Biochemist: The target is the HTH-type transcriptional repressor YvoA from Eubacteriales, or possibly one domain of it: MEWKLDDSRPIWPQLKEQLIIAIVAGRFQMGGSFPTVRELAEDAGVNRNTMQRALSELEHDGFVITNRTAGRTVTTDEGLVARMKEQIAMQNIEKFIREMEAIGYGADDIVKMIQERGVEKK

The starting minibinder is: SRLRALLRAARRFARRQLSDERLAERSIRLLFRAIRGGDRRLFERTLRRSFEIANADDPEPDPEANERQIRALLRAFDAAINQ

Predicted complex (target, then binder):
């Protein structure tokens, strides 16, 4: 994992968010093995309890499943992953629009700029 | 600067080692106070106390890794304060 942690804010919500992004991006195989708390904590350079809190939230939200004999695995719920992927995409679009509006672009300008970029790429 | 790098390292240490937000903030305040005052003893005590707190519920602590981190932070303190 390549973590982007902001030490001015609580760490565990950032860990959760970045692990969700990794799951929806397919960095962990659906139904496949998920790293242990110890492995993730060492990789991120964080205390085990902080990582455990993030993992408990992932499990609660259904992104990882704890198995008695196989440890944790990534969800096989394709609907959940697809819905989260769409949610992340819309959040990024909304952020992009807000940032463009902050420097003076209107919605029509933004749409036109996106369309022109797509034509130039073709 | 070395001083800015030390402040960032101290904040990172507290945030990443202490899961309790209030304890992390207290550790940051004490570490920053020690840096402002050149108080090496307070700085080291705060690091060690923070590890004691962080390890209280850890069944497999790693004292050698903890000591390596403390030594690195003390070296950074010395380089930034005692030039």
């Amino acid at each position: 994992m390549e973590w982007k942690l902001d030490d001015s804010r609580p760490i565990w919500p950032q860990l959760k968010e970045q692990l969700i992004i990794a799951i929806v991006a397919g960095r962990f195989q659906m139904g496949g093995s998920f790293p242990t708390v110890r492995e993730l904590a060492e990789d991120a350079g964080v205390n085990r309890n902080t990582m455990q809190r993030a993992l408990s939230e992932l499990e609660h939200d259904g992104f990882v499943i704890t198995n008695r004999t196989a440890g944790r695995t990534v969800t096989t719920d394709e609907g959940l992953v697809a819905r989260m992927k769409e949610q992340i995409a819309m959040q990024n679009i909304e952020k992009f629009i807000r940032e463009m509006e902050a420097i003076g672009y209107g919605a029509d300008d933004i749409v036109k700029m996106i369309q022109e970029r797509g034509v130039e790429k073709k | 600067s070395r001083l800015r790098a030390l402040l960032r390292a101290a904040r990172r240490f507290a945030r990443r080692q202490l899961s309790d937000e209030r304890l992390a903030e207290r550790s940051i305040r004490l570490l920053f106070r020690a840096i402002r005052g050149g108080d090496r003893r307070l700085f080291e005590r705060t690091l060690r106390r923070s590890f004691e707190i962080a390890n209280a519920d850890d069944p497999e602590p790693d004292p050698e890794a903890n000591e390596r981190q403390i030594r690195a932070l003390l070296r950074a303190f010395d380089a930034a304060i005692n030039q």

Where do they meet?

Structural biologist: All structures and outcomes here are predictions, with no binding measurements behind them. The site includes the target's stretch from L5 to W12, its R38, and the region from A44 to R53, where a short loop joins two helices. On the binder's first helix, R11, R12, R15 and R16 gather around target D7. Binder S19 lies against target N49 and T50, and binder E21 against target P10. Binder D58 and E60 form salt bridges with target R48 and R38, respectively.

Biochemist: Each step mutates the best binder so far, which we'll call the reference. What does S19P do?

Structural biologist: S19 is the loop residue resting on target N49 and T50. Computed binding is essentially unchanged, so the reference stays. Proline keeps those contacts and adds a backbone hydrogen bond to target R53, while binder N55 gains one to target N47, without a clear benefit.

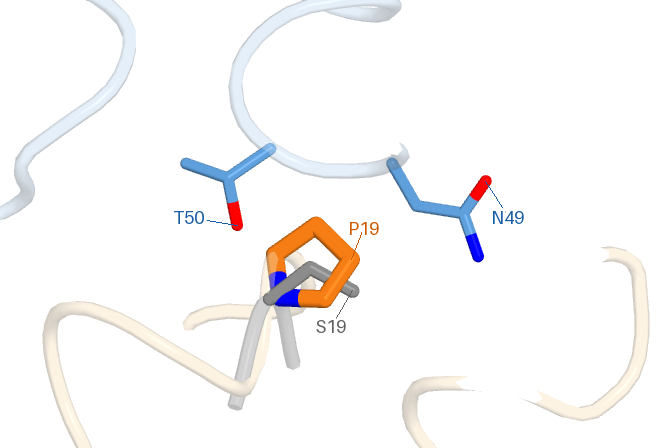
S19P beside target N49 and T50, with the old side chain gray, the new one orange and target residues blue. Each close-up shows one of several predicted models, with close polar atoms joined by dashes; some don't hold up in repeat predictions, and the text doesn't count them.

Biochemist: What about L23E with P61A?

Structural biologist: Neither L23, in the second helix, nor P61, in a loop, touches the target steadily. The pair is computed to be favorable and joins the reference. The new residues make no steady contact either, but binder N55 gains a hydrogen bond to target N47, and binder E60 settles against target R48. The effect is probably indirect, and neither mutation can be credited alone.

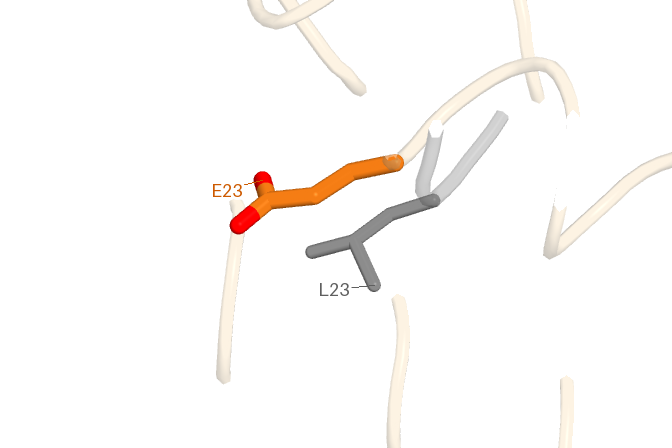
L23E, with no target residue near enough to draw.

Biochemist: And S19D?

Structural biologist: In this reference, S19 touches target T50 and makes a backbone hydrogen bond to target R53. Computed binding goes down. Aspartate contacts target N49 and T50, hydrogen bonding to the former, but binder A54 and N55 lose their bonds to target N49 and N47. Binder Q17 trades its bond to target N47 for a backbone one. The carboxylate may disturb this polar network.

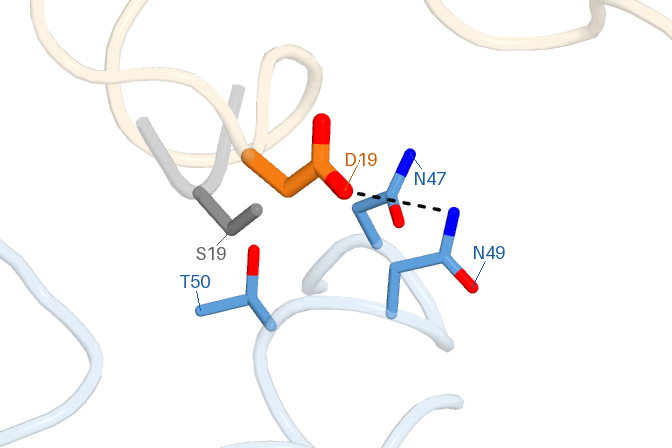
S19D with target N47, N49 and T50.

Biochemist: How does S19G fare?

Structural biologist: It removes the side chain lying on target T50, and is expected to reduce affinity. Glycine only grazes target T50 and R53, though binder E60 gains a salt bridge to target R38. Poorer packing and a looser loop are plausible causes.

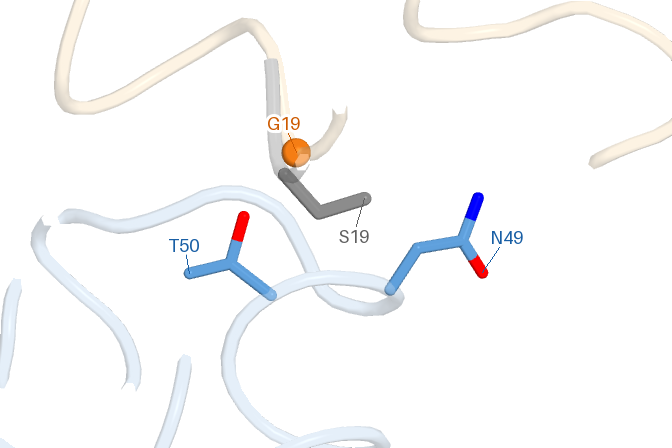
S19G with target N49 and T50.

Biochemist: What does S19P do in the current reference?

Structural biologist: It replaces the serine contacting target T50 and R53, now with L23E and P61A present. Computed binding goes up, and P19 is carried forward. Proline rests against target N49 and T50, and its ring may hold the loop in a suitable shape. Since it made no clear difference earlier, its value seems to depend on the rest of the binder.

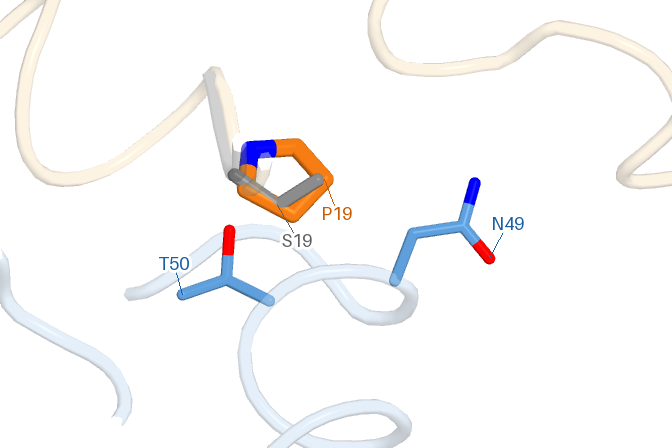
S19P beside target N49 and T50.

Biochemist: What happens with R15K?

Structural biologist: R15 hydrogen bonds to the backbone of target D7 and S8 and lies along target D7, R9 and I11. The variant is expected to be a weaker binder. Lysine retains only the packing against D7, and contacts around target N47 rearrange. Charge alone appears insufficient: arginine's flat guanidinium group can donate hydrogen bonds over a wider span.

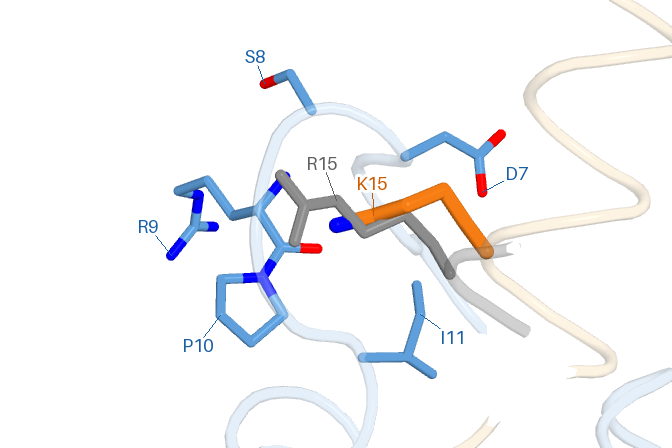
R15K with target D7, S8, R9, P10 and I11.

Biochemist: And E60D?

Structural biologist: E60, in a loop, meets target R48 through a salt bridge, packing and a backbone hydrogen bond. The mutation is computed to be unfavorable. Only the backbone bond survives, suggesting that aspartate is too short to place its charge well.

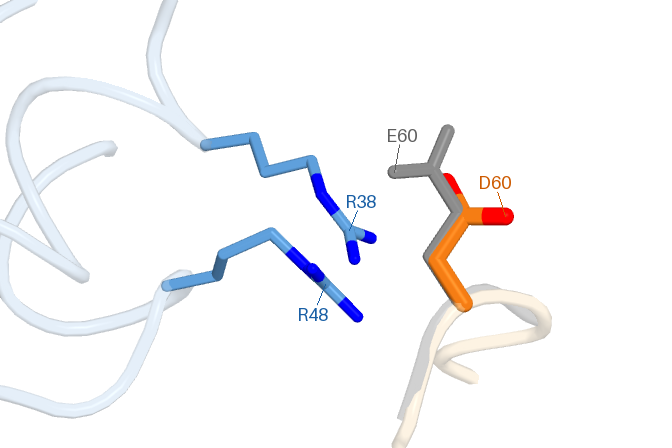
E60D with target R38 and R48.

Biochemist: What about R16I?

Structural biologist: R16 lies against target L5, I11 and V46, forms a salt bridge with target D7, and hydrogen bonds through its backbone to target N47 and T50. Computed binding goes down. Isoleucine preserves the backbone bonds and the V46 contact but loses the rest, probably for lack of reach and charge. Binder R11 picks up a salt bridge to target D7 and contact with target S8, which apparently cannot compensate.

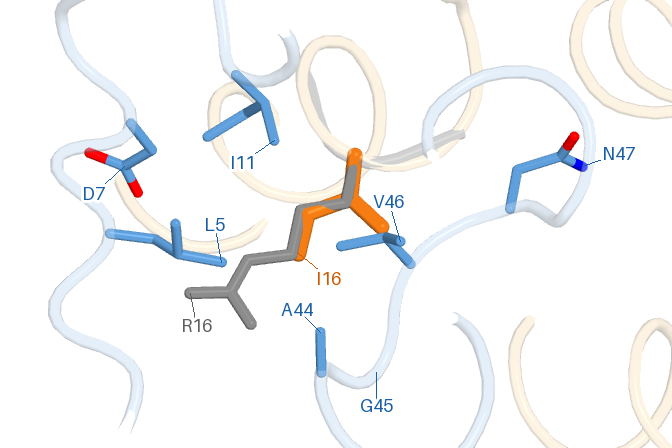
R16I with target residues including L5, D7, I11 and V46.

Biochemist: The next step combines P19T and A24V.

Structural biologist: P19 sits on target N49 and T50, while A24, in the second helix, has no steady contact. Together the mutations are expected to reduce affinity. Threonine adds hydrogen bonds to target N47 and T50, and V24 stays out of contact. Among other shifts, binder R16 loses its contacts with target I11 and T50. New hydrogen bonds may come at a neighbor's expense, though the valine could also be responsible.

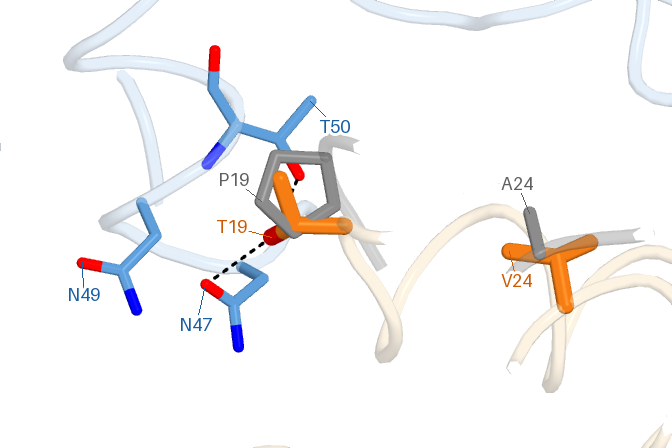
P19T and A24V, with target N47, N49 and T50.

Biochemist: How does A54F fare?

Structural biologist: A54, in the third helix, makes a backbone hydrogen bond to target N49. Computed binding drops sharply, and the binder can no longer be placed reliably on the target. A bulky ring may prevent the close approach that the backbone needs.

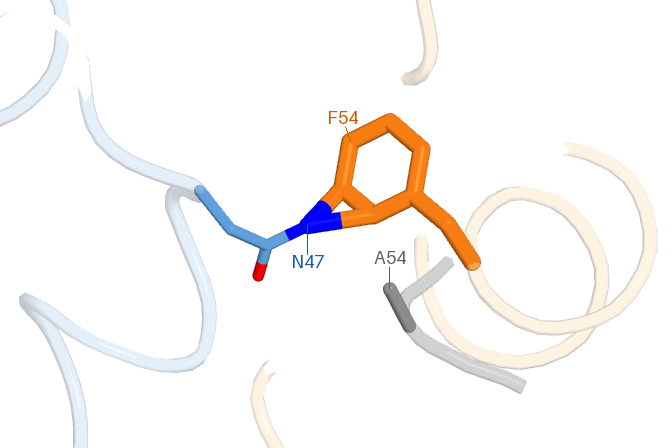
A54F near target N47.

Biochemist: And A54N with A56T?

Structural biologist: A54 supplies that bond to target N49, which the binder's loop residue A56 only brushes. The pair is computed to be strongly unfavorable. The arrangement of the complex is too uncertain to read contacts from. Crowding at position 54 would fit, but A56T may contribute.

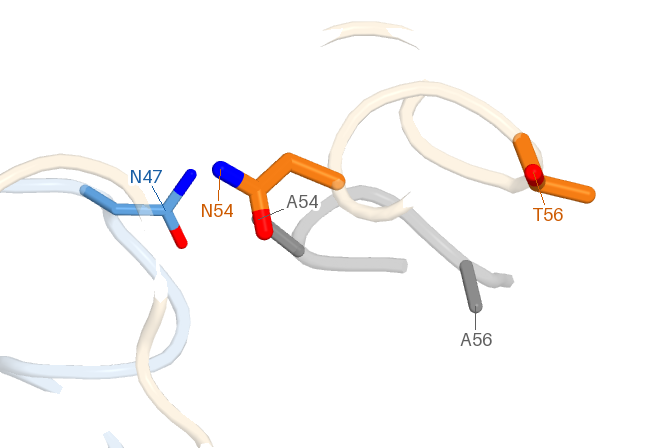
A54N and A56T, with target N47.

Biochemist: What about N55R with E60A?

Structural biologist: N55, in the third helix, hydrogen bonds to target N47, and E60 pairs with target R48. This variant is expected to be a much weaker binder, and it has no dependable binding geometry. Alanine cannot form the salt bridge, and arginine may be too long to replace asparagine, but their effects cannot be separated.

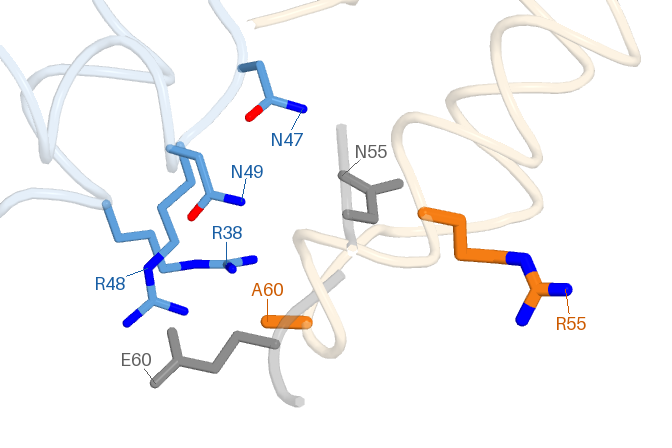
N55R and E60A with target R38, N47, R48 and N49.

Biochemist: What does R16K do?

Structural biologist: It replaces the arginine spanning target L5, D7, I11 and V46. Computed binding goes down steeply. Like isoleucine, lysine keeps the V46 contact and backbone bonds but loses the others, and binder R11 again forms a salt bridge with target D7. Arginine's shape seems to matter beyond its charge. The contacts don't explain why lysine fares worse than isoleucine.

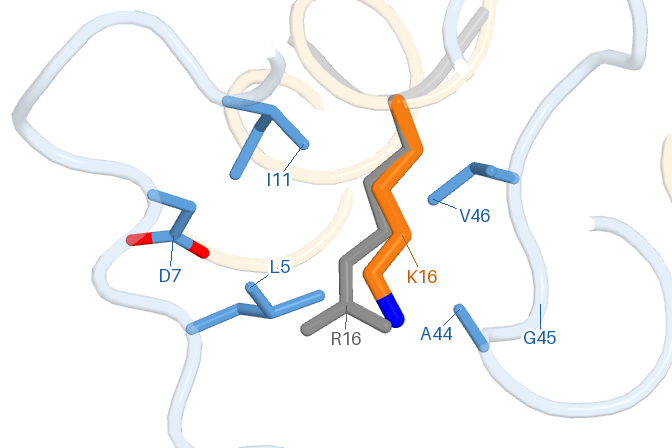
R16K with target residues including L5, D7, I11 and V46.

Biochemist: And D57G?

Structural biologist: D57 is a loop residue without a steady partner on the target. The mutation is expected to enhance affinity and enters the reference. Glycine gains no contact, so the reason is unclear. Its backbone freedom might ease the loop carrying binder D58 and E60.

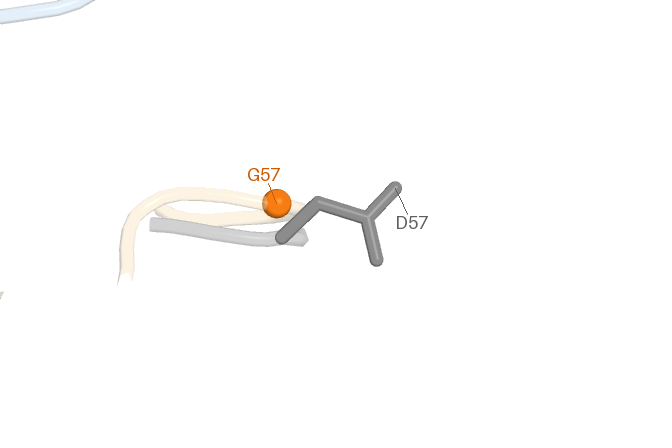
D57G, with no target residue within drawing range.

Biochemist: How about L3R with F51M?

Structural biologist: L3 is in the first helix and F51 in the third, and neither has lasting contact with the target. The pair is computed to be favorable, so both are carried forward. The replacements also stay off the interface. Altered surface charge or helix packing might help, but the contacts give no explanation, and neither mutation is tested alone.

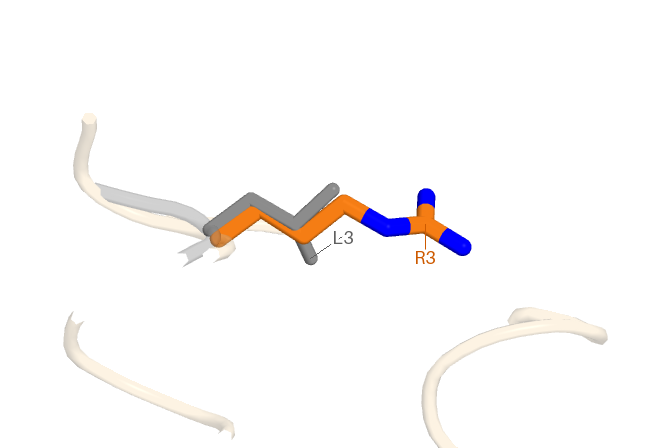
L3R, with no target residue close enough to show.

Biochemist: What happens with A54E?

Structural biologist: A54 still bonds through its backbone to target N49. Glutamate is expected to reduce affinity greatly, and no trustworthy model of the complex emerges. Aromatic, polar and acidic replacements have now all accompanied large predicted losses, which points to size as the likely problem.

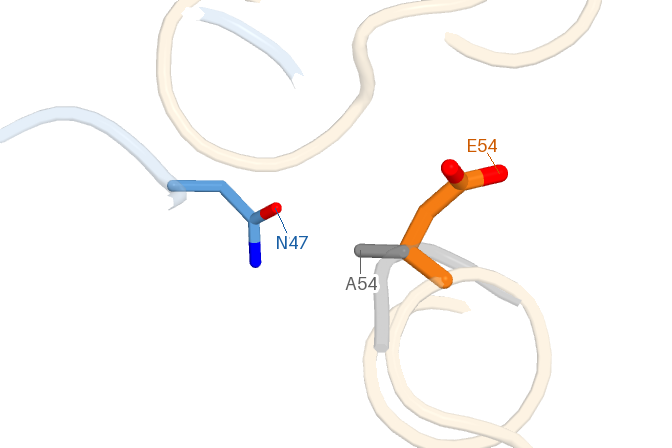
A54E near target N47.

Biochemist: And R15E?

Structural biologist: R15 holds the target's backbone at D7 and S8 and touches its R9 and I11. The charge reversal is computed to be highly unfavorable. Glutamate merely skims target D7, R9, P10 and I11, although binder P19 gains a backbone bond to target R53. A carboxylate cannot donate arginine's hydrogen bonds and is probably repelled by target D7.

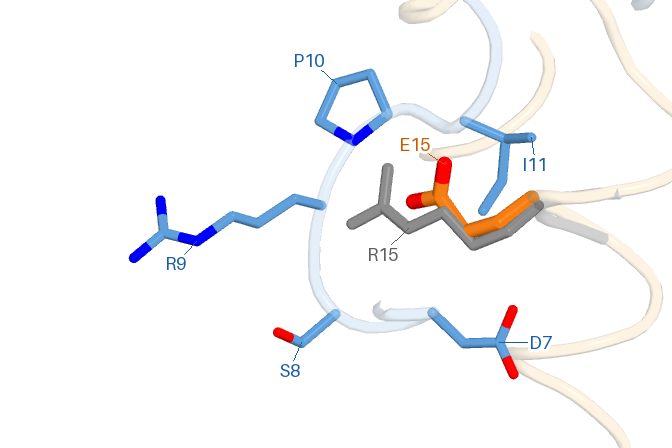
R15E with target D7, S8, R9, P10 and I11.

Biochemist: What about R16F with N55L?

Structural biologist: R16 links target D7 with the hydrophobic residues nearby, and N55 hydrogen bonds to target N47. Computed binding falls a long way, leaving the binder's placement uncertain. Both new side chains lack the polar groups those bonds require, so either or both could be the cause.

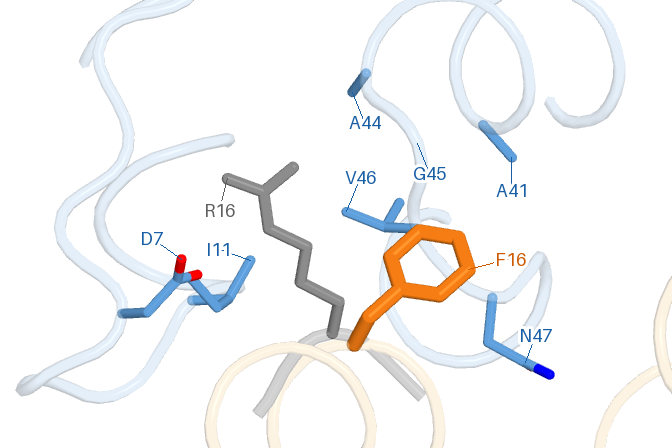
R16F laid onto the earlier design's pose, with target residues including D7, I11, V46 and N47.

Biochemist: And R15S with Q17E?

Structural biologist: R15 runs along the target from D7 to I11. Q17, also in the first helix, hydrogen bonds to target N47 and, through its backbone, to target T50. The variant is expected to be a weaker binder. Serine touches and hydrogen bonds to target D7 only. Glutamate still bonds to target N47 and lies against it but loses T50, while binder P19 gains a backbone bond to target R53. Losing arginine's reach is a plausible cause, though Q17E may share in it.

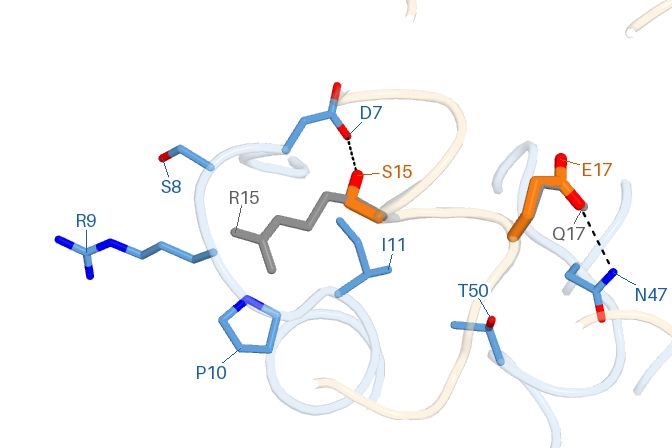
R15S and Q17E with target D7 through I11, N47 and T50.

Biochemist: Which design comes out best overall?

Structural biologist: The one carrying L3R, S19P, L23E, F51M, D57G and P61A: SRRRALLRAARRFARRQLPDEREAERSIRLLFRAIRGGDRRLFERTLRRSMEIANAGDPEADPEANERQIRALLRAFDAAINQ

It is expected to be a much stronger binder than the starting design, and its interface is predicted with confidence.

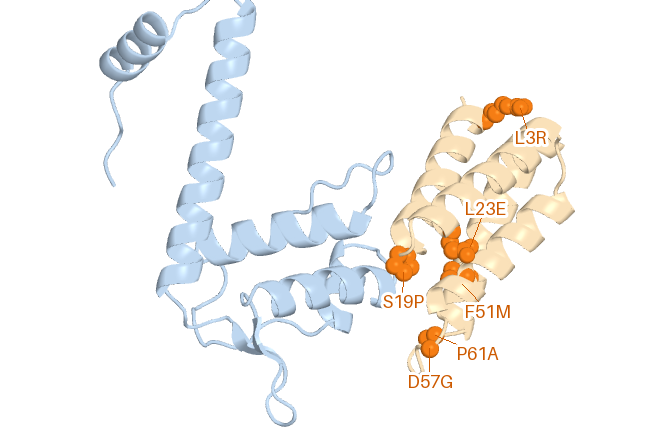
The whole final complex, with the target pale blue, the binder pale orange and side chains that differ from the start as orange spheres.

Biochemist: So what does this target want from a binder?

Structural biologist: The predictions favor arginine at binder positions 15 and 16. R15 bonds to the target's backbone at D7 and S8, while R16 pairs with target D7 and covers target L5, I11 and V46. Around target N47, N49 and T50, they favor keeping the binder's amides Q17 and N55, a small alanine at 54 and, in this background, proline at 19. Facing target R38 and R48, they favor an acidic loop, with binder D58 and the full length of glutamate at 60.

They argue against replacing either arginine, even with lysine, enlarging residue 54, shortening residue 60, or putting aspartate or glycine at 19. Of the retained mutations, only S19P touches the target steadily, so the predictions favor preserving the main contacts while adjusting the loops and helices that support them.